Q: The target is Protein LURP-one-related 6, from Mesangiospermae: MNNSIPVVSKIFCSSTPTMLMIRRRPIVVNGGGFVVTDLNHNVIFVIDGCGILGSKRELMVKDGEGEPILFVSRKVGIVQALSTRNKWNGYSMDYQGKDKLVFSLTDPKSCIATSTPMRIHIEPMRHCTNWDYEIGGSFADRDCRIIDCTGKTVAQMGKKDLIGGKDFYHVEVQAGYDQAFIIGVMAILDNINGESTRC

The starting nanobody, numbered sequentially along its chain: QVQLQESGGGLVQAGGSLRLSCAASGRTDGILKMGWFRQAPGTEREFVAAIFWSSGSTYYADSVKGRFTISIDKAKNTVYLQMNSLKPEDTAVYYCAANVILSSGDLELYWGQGTQVTVSS

Structure prediction before any mutation:
């Protein structure tokens, strides 16, 4: 119970490693996005592309019951347009109170020299000084991972190209880590790569 | 900015009904969801009901399920709370709230000034 590391909610933290299966949806279904299942084909999360407001900068993560749990938006404006980095904000959906900023992700714009990885800050800041997580590998190659500030891989993407075709892949999430947060990051990566959450 | 104005509060006998309204004005094109909260003296503000603007999906606190109904009129930028089978425990100031996504991408929370509901036994 005390071994969980919640970002969105403790209810999305498992005591054992979890394999999440991801299938992309056609754009004509709720603006695309993807569905996340367990190994028994139970729907765990659904991610709507184009956001609920019809904006390609907005993503909604829902649980298996269709309840909104995490809203993700990309920041825009003159300051962001002049920046060398894009910034994405994740807000937990708390119908009992204020929706809260729970993480942000920075992404270097593709036209700059980019030795700096994408980085994630948890809100409020945990125990790390500069960032809480960074992204390693390649989303396009389905070889992507989320790495904490100590260098531990906490989520690892992989292909299921032998089953389900090219739009089917998986993410293994280590015990104690928040699966909704991990899937929110995957939705951002999908959007950045011009895939099913990008309409 | 968004401004929220509640109306419809008042005094009612236990078992009675009231309908609260909350009109949103200003920059309303980014409303993500609206809802109702309540606060009795000496307590923290508690969730009552919420509705997502786009989908119409509704959510209720367990204490009001089956008795209260939240609804919207998008043309009037107005959310309603129909309160039936009222109990003395429902006595509180009821606040309208709205989550609004700004053009900057930031999500903001706005509150109304509140409307008093008093349920006499």
């Amino acid at each position: 119970m005390n071994n969980s590391i919640p970002v969105v909610s403790k209810i999305f933290c498992s005591s054992t490693p979890t394999m999440l299966m991801i299938r992309r949806r056609p754009i004509v279904v709720n603006g695309g996005g993807f569905v996340v299942t367990d190994l028994n084909h139970n729907v765990i999360f659904v991610i709507d592309g184009c956001g609920i407001l019809g904006s390609k900068r907005e993503l909604m993560v829902k649980d298996g019951e269709g309840e909104p749990i995490l809203f993700v938006s990309r920041k825009v404006g003159i300051v962001q347009a002049l920046s060398t980095r894009n910034k994405w904000n994740g807000y937990s959906m708390d119908y009992q109170g204020k929706d809260k900023l729970v993480f942000s992700l920075t992404d270097p714009k593709s036209c700059i020299a980019t030795s700096t990885p994408m980085r994630i800050h948890i809100e409020p800041m945990r125990h790390c000084t500069n960032w809480d997580y960074e992204i390693g590998g390649s989303f396009a190659d389905r070889d992507c991972r989320i790495i904490d500030c100590t260098g531990k891989t906490v989520a690892q993407m992989g292909k299921k190209d032998l089953i389900g075709g090219k739009d089917f892949y998986h993410v293994e999430v280590q015990a104690g880590y928040d699966q909704a947060f991990i899937i929110g990051v995957m939705a951002i990566l999908d959007n950045i790569n011009g895939e099913s959450t990008r309409c | 900015q968004v401004q929220l104005q509640e109306s419809g509060g008042g005094l009612v006998q236990a078992g009675g009904s009231l309908r609260l309204s909350c009109a949103a004005s200003g920059r309303t094109d980014g409303i993500l969801k609206m809802g109702w909260f309540r606060q009795a003296p000496g307590t923290e503000r508690e969730f009552v009901a919420a509705i997502f603007w786009s989908s119409g999906s509704t959510y209720y606190a367990d204490s009001v399920k089956g008795r209260f109904t939240i609804s919207i009129d998008k043309a009037k930028n107005t959310v309603y709370l129909q309160m039936n089978s009222l109990k003395p425990e429902d006595t509180a100031v009821y606040y309208c709230a709205a989550n609004v996504i700004l053009s900057s991408g930031d999500l903001e929370l706005y509150w109304g000034q509140g409307t008093q509901v008093t349920v006499s036994s």

Every structure and effect on binding here comes from computation, not experiment.

Do the nanobody swaps F to I at position 52, D to E at 106 and L to M at 107 improve binding?

A: No, they are predicted to be roughly neutral. Neither version settles into a reliable pose, so there are no contacts to compare. The start remains the running best.

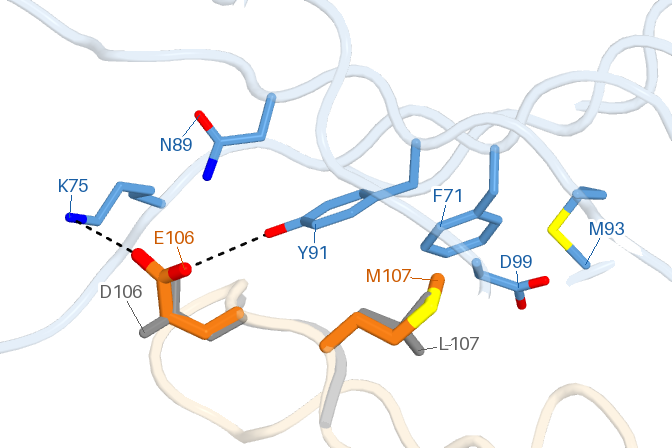
Swaps at 106 and 107 near target K75 and Y91, with old side chains gray, new ones orange and target residues blue. Only one of the repeated predictions is pictured each time, with dashes for its possible hydrogen bonds; only those that persist from model to model count as bonds in the text.

Q: Do K to R at position 33, S to D at 104 and L to K at 109 reduce binding?

A: No, they increase predicted binding, and a defined pose appears. In CDR1, R33 forms a salt bridge with target D99. In CDR3, D104 pairs with target K75 and makes a backbone-to-backbone hydrogen bond with V76, while K109 bonds to the target's G97 backbone. Complementary charges plausibly anchor the loops. All three carry forward.

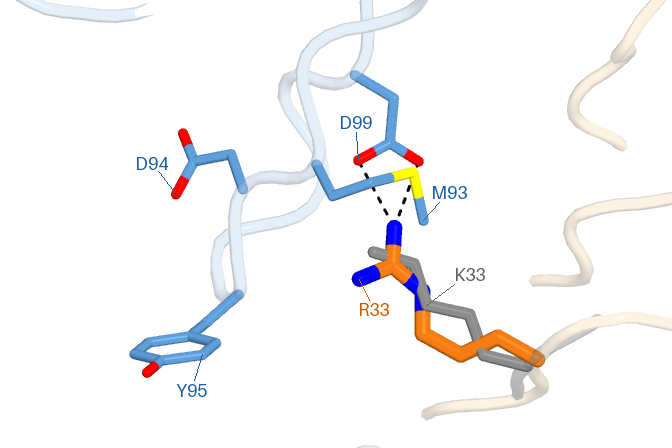
K to R at 33, with target D94 and D99.

Q: With N to Y at position 99, S to V at 103 and D to Y at 104, does the design retain, exceed or fall short of the running best?

A: It falls far short in the prediction, with no dependable pose. Binder N99 hydrogen-bonds to target D99, where a bulky ring may not fit, and Y104 cannot keep the salt bridge to target K75.

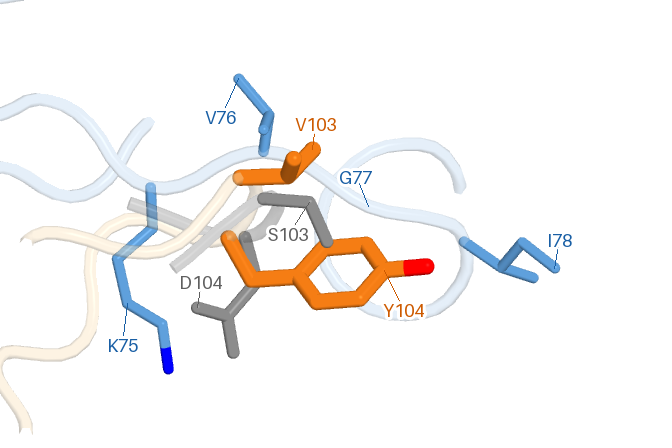
Swaps at 103 and 104, with target K75 and V76.

Q: Before I order Y to F at position 59 with D to Y at 104, do they hurt binding?

A: No, they are computed as essentially neutral, and the running best stands. In CDR2, F59 still lies against target E67 and Y95, adding P68. Y104 loses the salt bridge but keeps the backbone bond to target V76 and rests on G77, suggesting that charge is dispensable here.

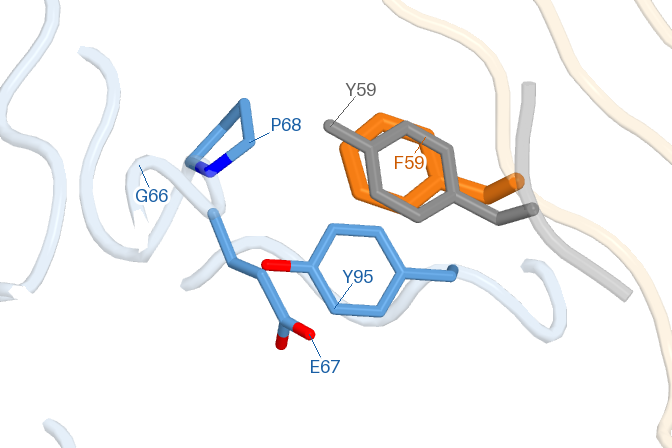
Y to F at 59, with target E67, P68 and Y95.

Q: Are S to Y at position 103, D to S at 104 and D to E at 106 harmful or helpful?

A: Harmful, by prediction, and the pose becomes uncertain. Binder D104 and D106 both pair with target K75, so removing one charge and lengthening the other side chain may loosen that grip. Tyrosine also adds bulk where S103 only grazes target V76.

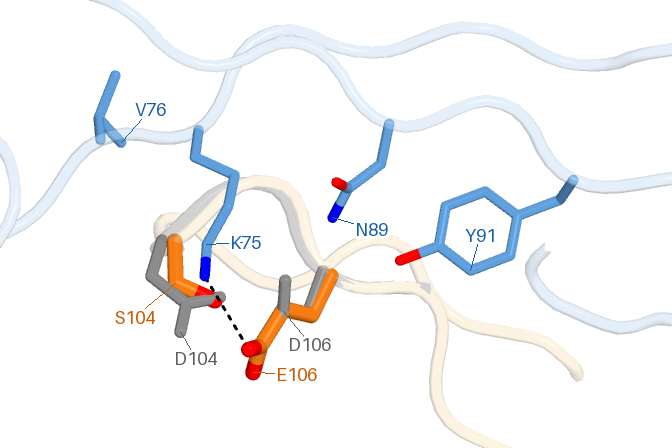
Swaps at 104 and 106, with target K75 and N89.

Q: Do I to L at position 101 and L to D at 102 improve binding?

A: Yes, in the model, and both carry forward. L101 packs against target E58 and F71 as isoleucine does, and neither residue at 102 makes lasting contact. Elsewhere, binder K109 gains a salt bridge to target D99 while D104 loses its own to K75. These contacts don't clearly explain the gain.

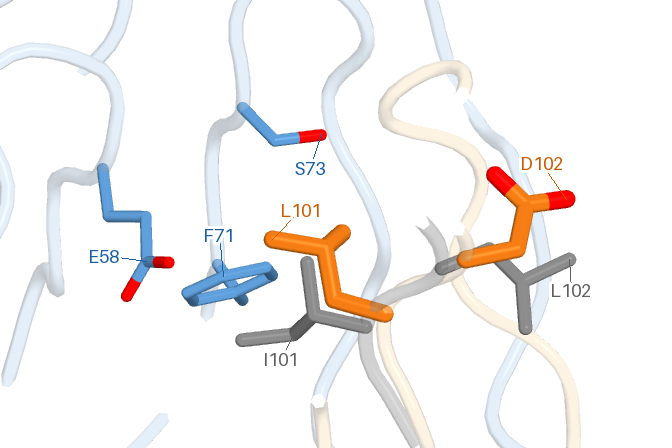
Swaps at 101 and 102, with target E58 and F71.

Q: Do L to V at position 32, R to H at 33 and L to A at 101 reduce binding?

A: Yes, predicted binding drops sharply, leaving no trustworthy pose. Both leucines cover target F71, which smaller side chains may fail to reach. Histidine, short and mostly uncharged, is a poor substitute in the salt bridge to target D99.

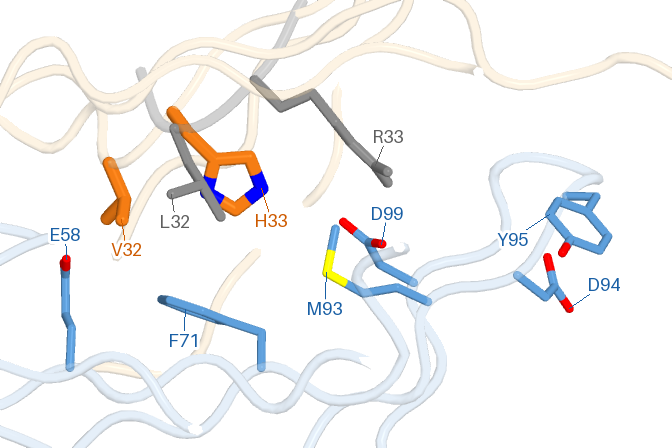
Swaps at 32 and 33, with target F71 and D99.

Q: How do G to M at position 30, S to D at 54 and N to S at 99 compare with the running best?

A: They exceed it in the prediction and become part of it. M30 reaches target L53, a hydrophobic contact glycine lacks. D54 still just brushes target I52, and S99 keeps the hydrogen bond to target D99. Binder R33 adds contacts with target D94 and G97, though K109 loses its salt bridge. No single swap can be credited.

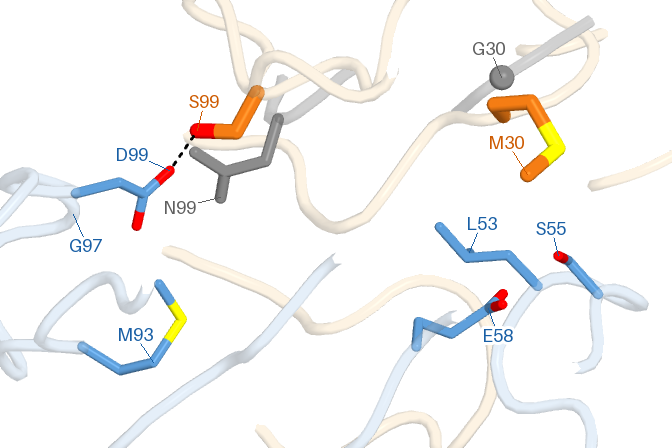
Swaps at 30 and 99, with target L53 and D99.

Q: Before I order L to F at position 107 with K to R at 109, do they hurt?

A: Yes, modelled binding suffers badly, and no clear pose remains. L107 nestles among target F71, Y91 and D99, and K109 bonds to the target's G97 backbone. Larger side chains may crowd these sites.

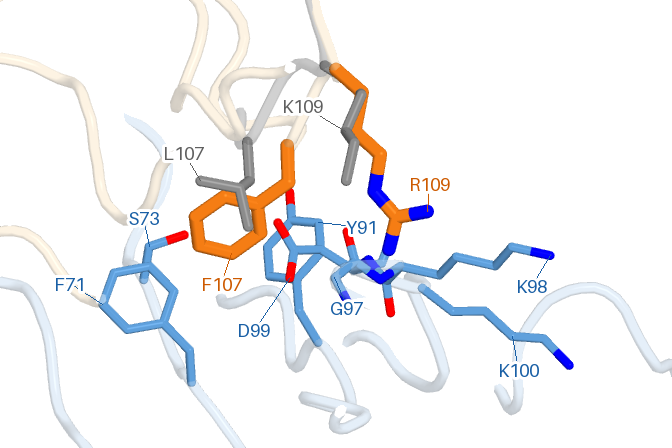
Swaps at 107 and 109, laid onto the earlier pose, with target F71, Y91 and G97.

Q: Are D to S at position 104 and K to L at 109 harmful or helpful?

A: Very harmful, the prediction suggests, with the pose unresolved. Both restore starting residues. Serine could in principle keep the backbone bond to target V76, but leucine's side chain cannot bond to G97, making 109 the likelier cause.

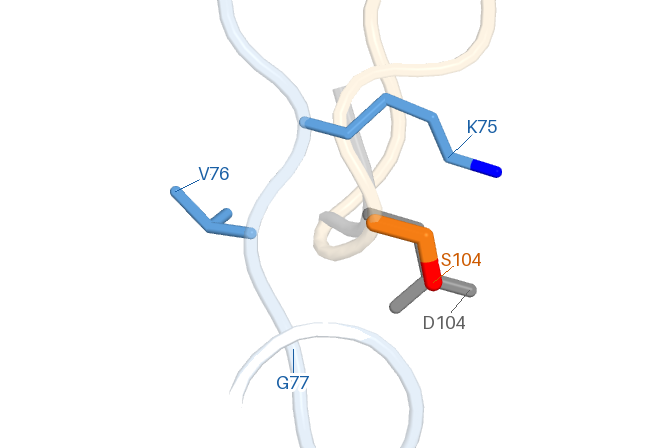
D to S at 104, with target K75 and V76.

Q: Do I to V at position 31, R to E at 33 and L to N at 107 improve binding?

A: No, predicted binding is much worse, without a credible pose. E33 would bring a negative charge toward target D99, and N107 puts a polar group against the target's F71 and Y91 rings. Binder I31 has only a glancing contact with target L53 to lose.

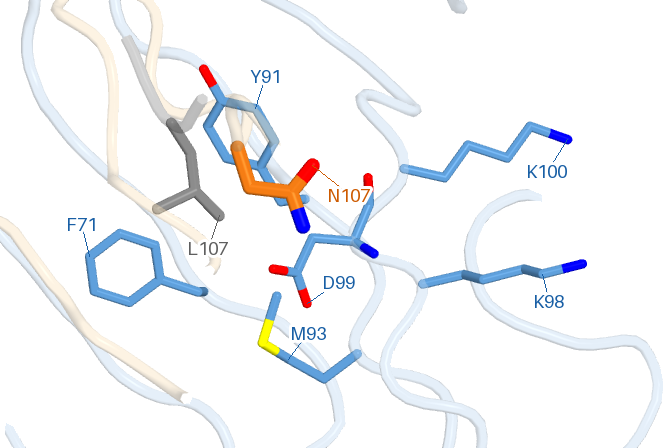
L to N at 107, laid onto the earlier pose, with target F71 and Y91.

Q: Do Y to G at position 59 and D to E at 104 reduce binding?

A: No, computed binding increases, and both carry forward. G59 gives up tyrosine's contacts with target E67 and Y95, but binder S57 now hydrogen-bonds to E67, perhaps given room by the missing ring. E104 keeps the backbone bond to target V76. The contacts alone leave the gain unexplained.

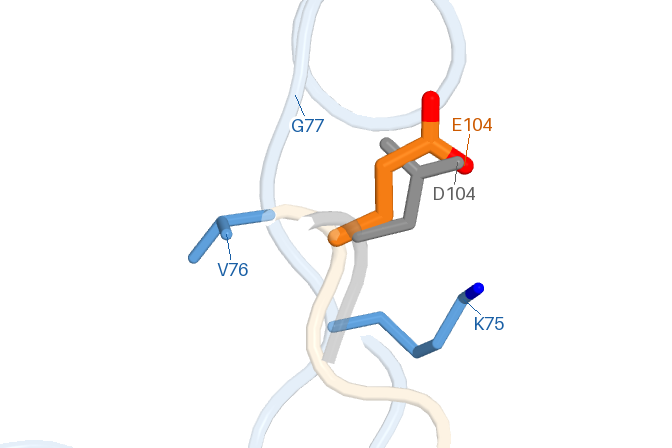
D to E at 104, with target K75 and V76.

Q: Where do L to N at position 101, E to Q at 104 and G to K at 105 stand against the running best?

A: Far short of it, as modelled, and the pose shifts. N101 leaves target E58 and F71 to bond with K75. Q104 loses the backbone bond to target V76, and the backbone at 105 switches from target S73 to K75. Binder D106 loses its salt bridge and L107 leaves target F71, suggesting that CDR3 slips out of place.

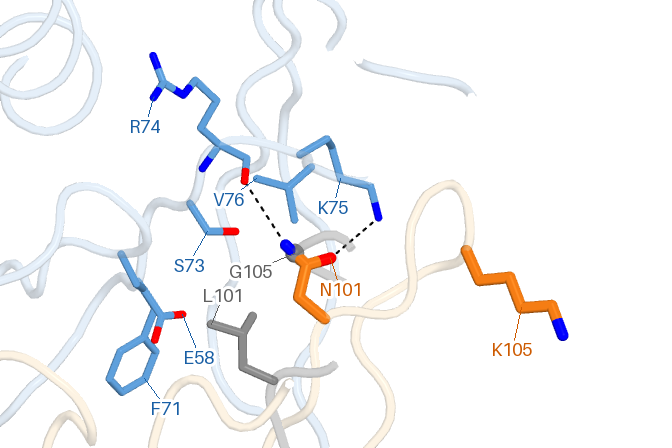
Swaps at 101 and 105, with target F71, S73 and K75.

Q: Before I order D to E at position 106 with L to I at 107, do they hurt?

A: Yes, predicted binding suffers greatly. E106 keeps the salt bridge to target K75 and the bond to N89, adding one to Y91, but stops packing against K75. I107 loses target F71 and the backbone bond to Y91. Despite new contacts elsewhere, these conservative swaps seem to spoil a close fit.

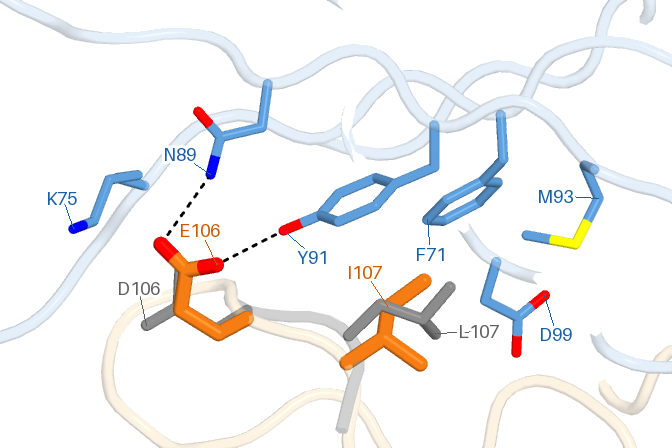
Swaps at 106 and 107, with target F71, K75 and Y91.

Q: Are R to L at position 33 and L to H at 101 harmful or helpful?

A: Severely harmful in the model, which finds no convincing pose. L33 can supply neither the salt bridge to target D99 nor the bond to D94's backbone, and H101 puts a polar ring where leucine covers target F71.

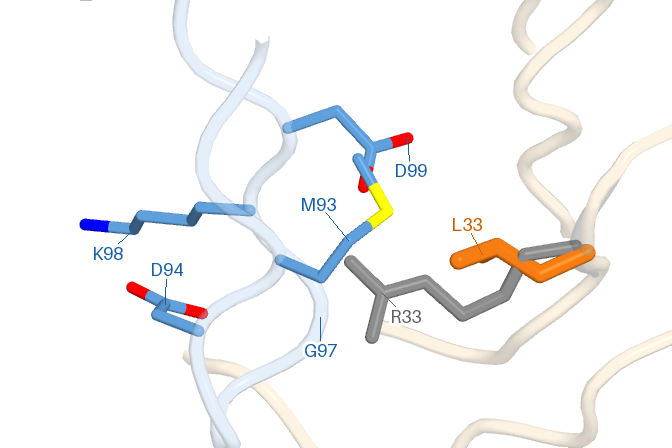
R to L at 33, laid onto the earlier pose, with target D94 and D99.

Q: Do A to G at position 50 and L to F at 107 improve binding?

A: No, they make predicted binding much worse. Position 50, in CDR2, only skims the target either way. F107 keeps leucine's packing partners and adds target M93, but loses the backbone bond to Y91. The ring may displace the loop's backbone.

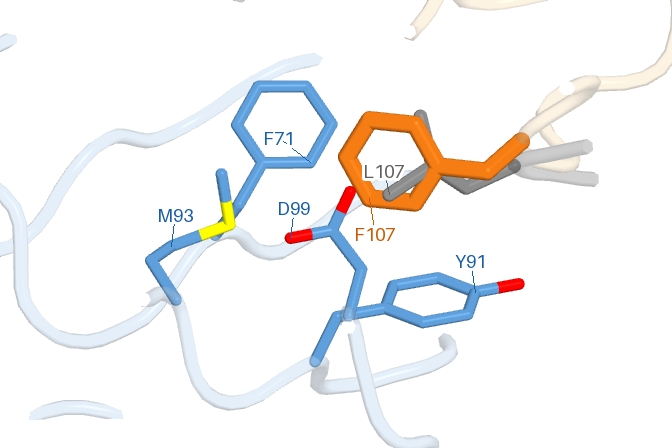
L to F at 107, with target F71, Y91 and M93.

Q: Do L to M at position 101, E to T at 104 and L to F at 107 reduce binding?

A: Yes, steeply by prediction, and the pose is no longer reliable. Two leucines on target F71 change together, along with the residue whose backbone bonds to V76. Staying hydrophobic at 101 and 107 may not suffice, though the effects cannot be separated.

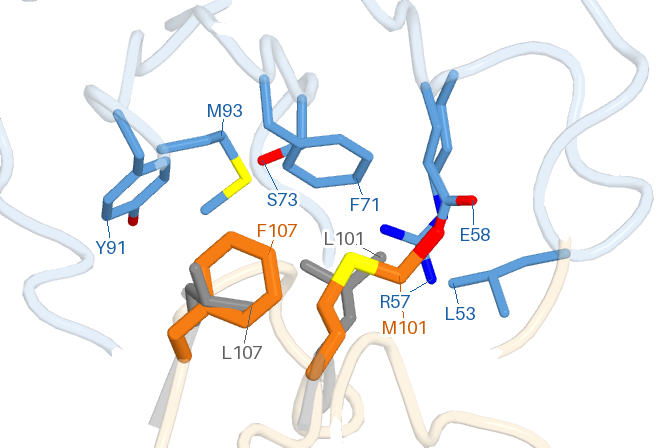
Swaps at 101 and 107, with target E58, F71 and Y91.

Q: Which design is best overall, and what does this target want?

A: The design that adds G59 and E104 is predicted to bind far better than the start, with moderate confidence in its interface: QVQLQESGGGLVQAGGSLRLSCAASGRTDMILRMGWFRQAPGTEREFVAAIFWDSGSTGYADSVKGRFTISIDKAKNTVYLQMNSLKPEDTAVYYCAASVLDSEGDLEKYWGQGTQVTVSS

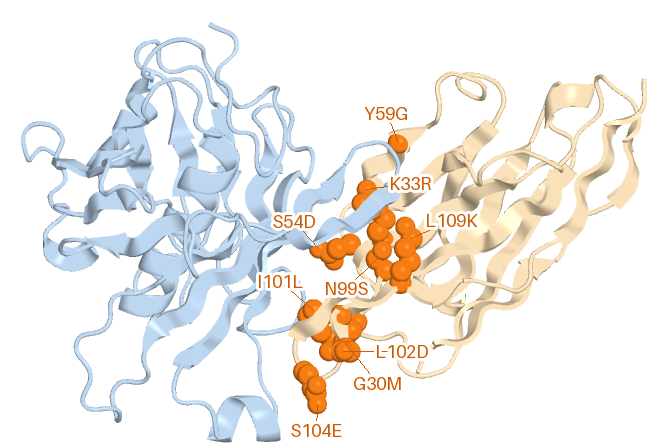
The final complex, target pale blue and binder pale orange, with side chains changed from the start as orange spheres.

The predictions favor leucines at binder positions 32, 101 and 107 around target F71, with F47 against target Q96 and G97, and F52 against P68 and M93. They favor R33 opposite target D99, K109 reaching the G97 backbone, and D106 facing K75. Small polar serines at binder 57 and 99 bond to target E67 and D99. Binder 104 and G105 engage target V76 and S73 through their backbones, and 104 accommodates D, E or Y.

The predictions argue against replacing R33 or K109, putting small or polar residues at 101, or exchanging L107 even for isoleucine or phenylalanine. Since every design changes several residues, these preferences remain inferences.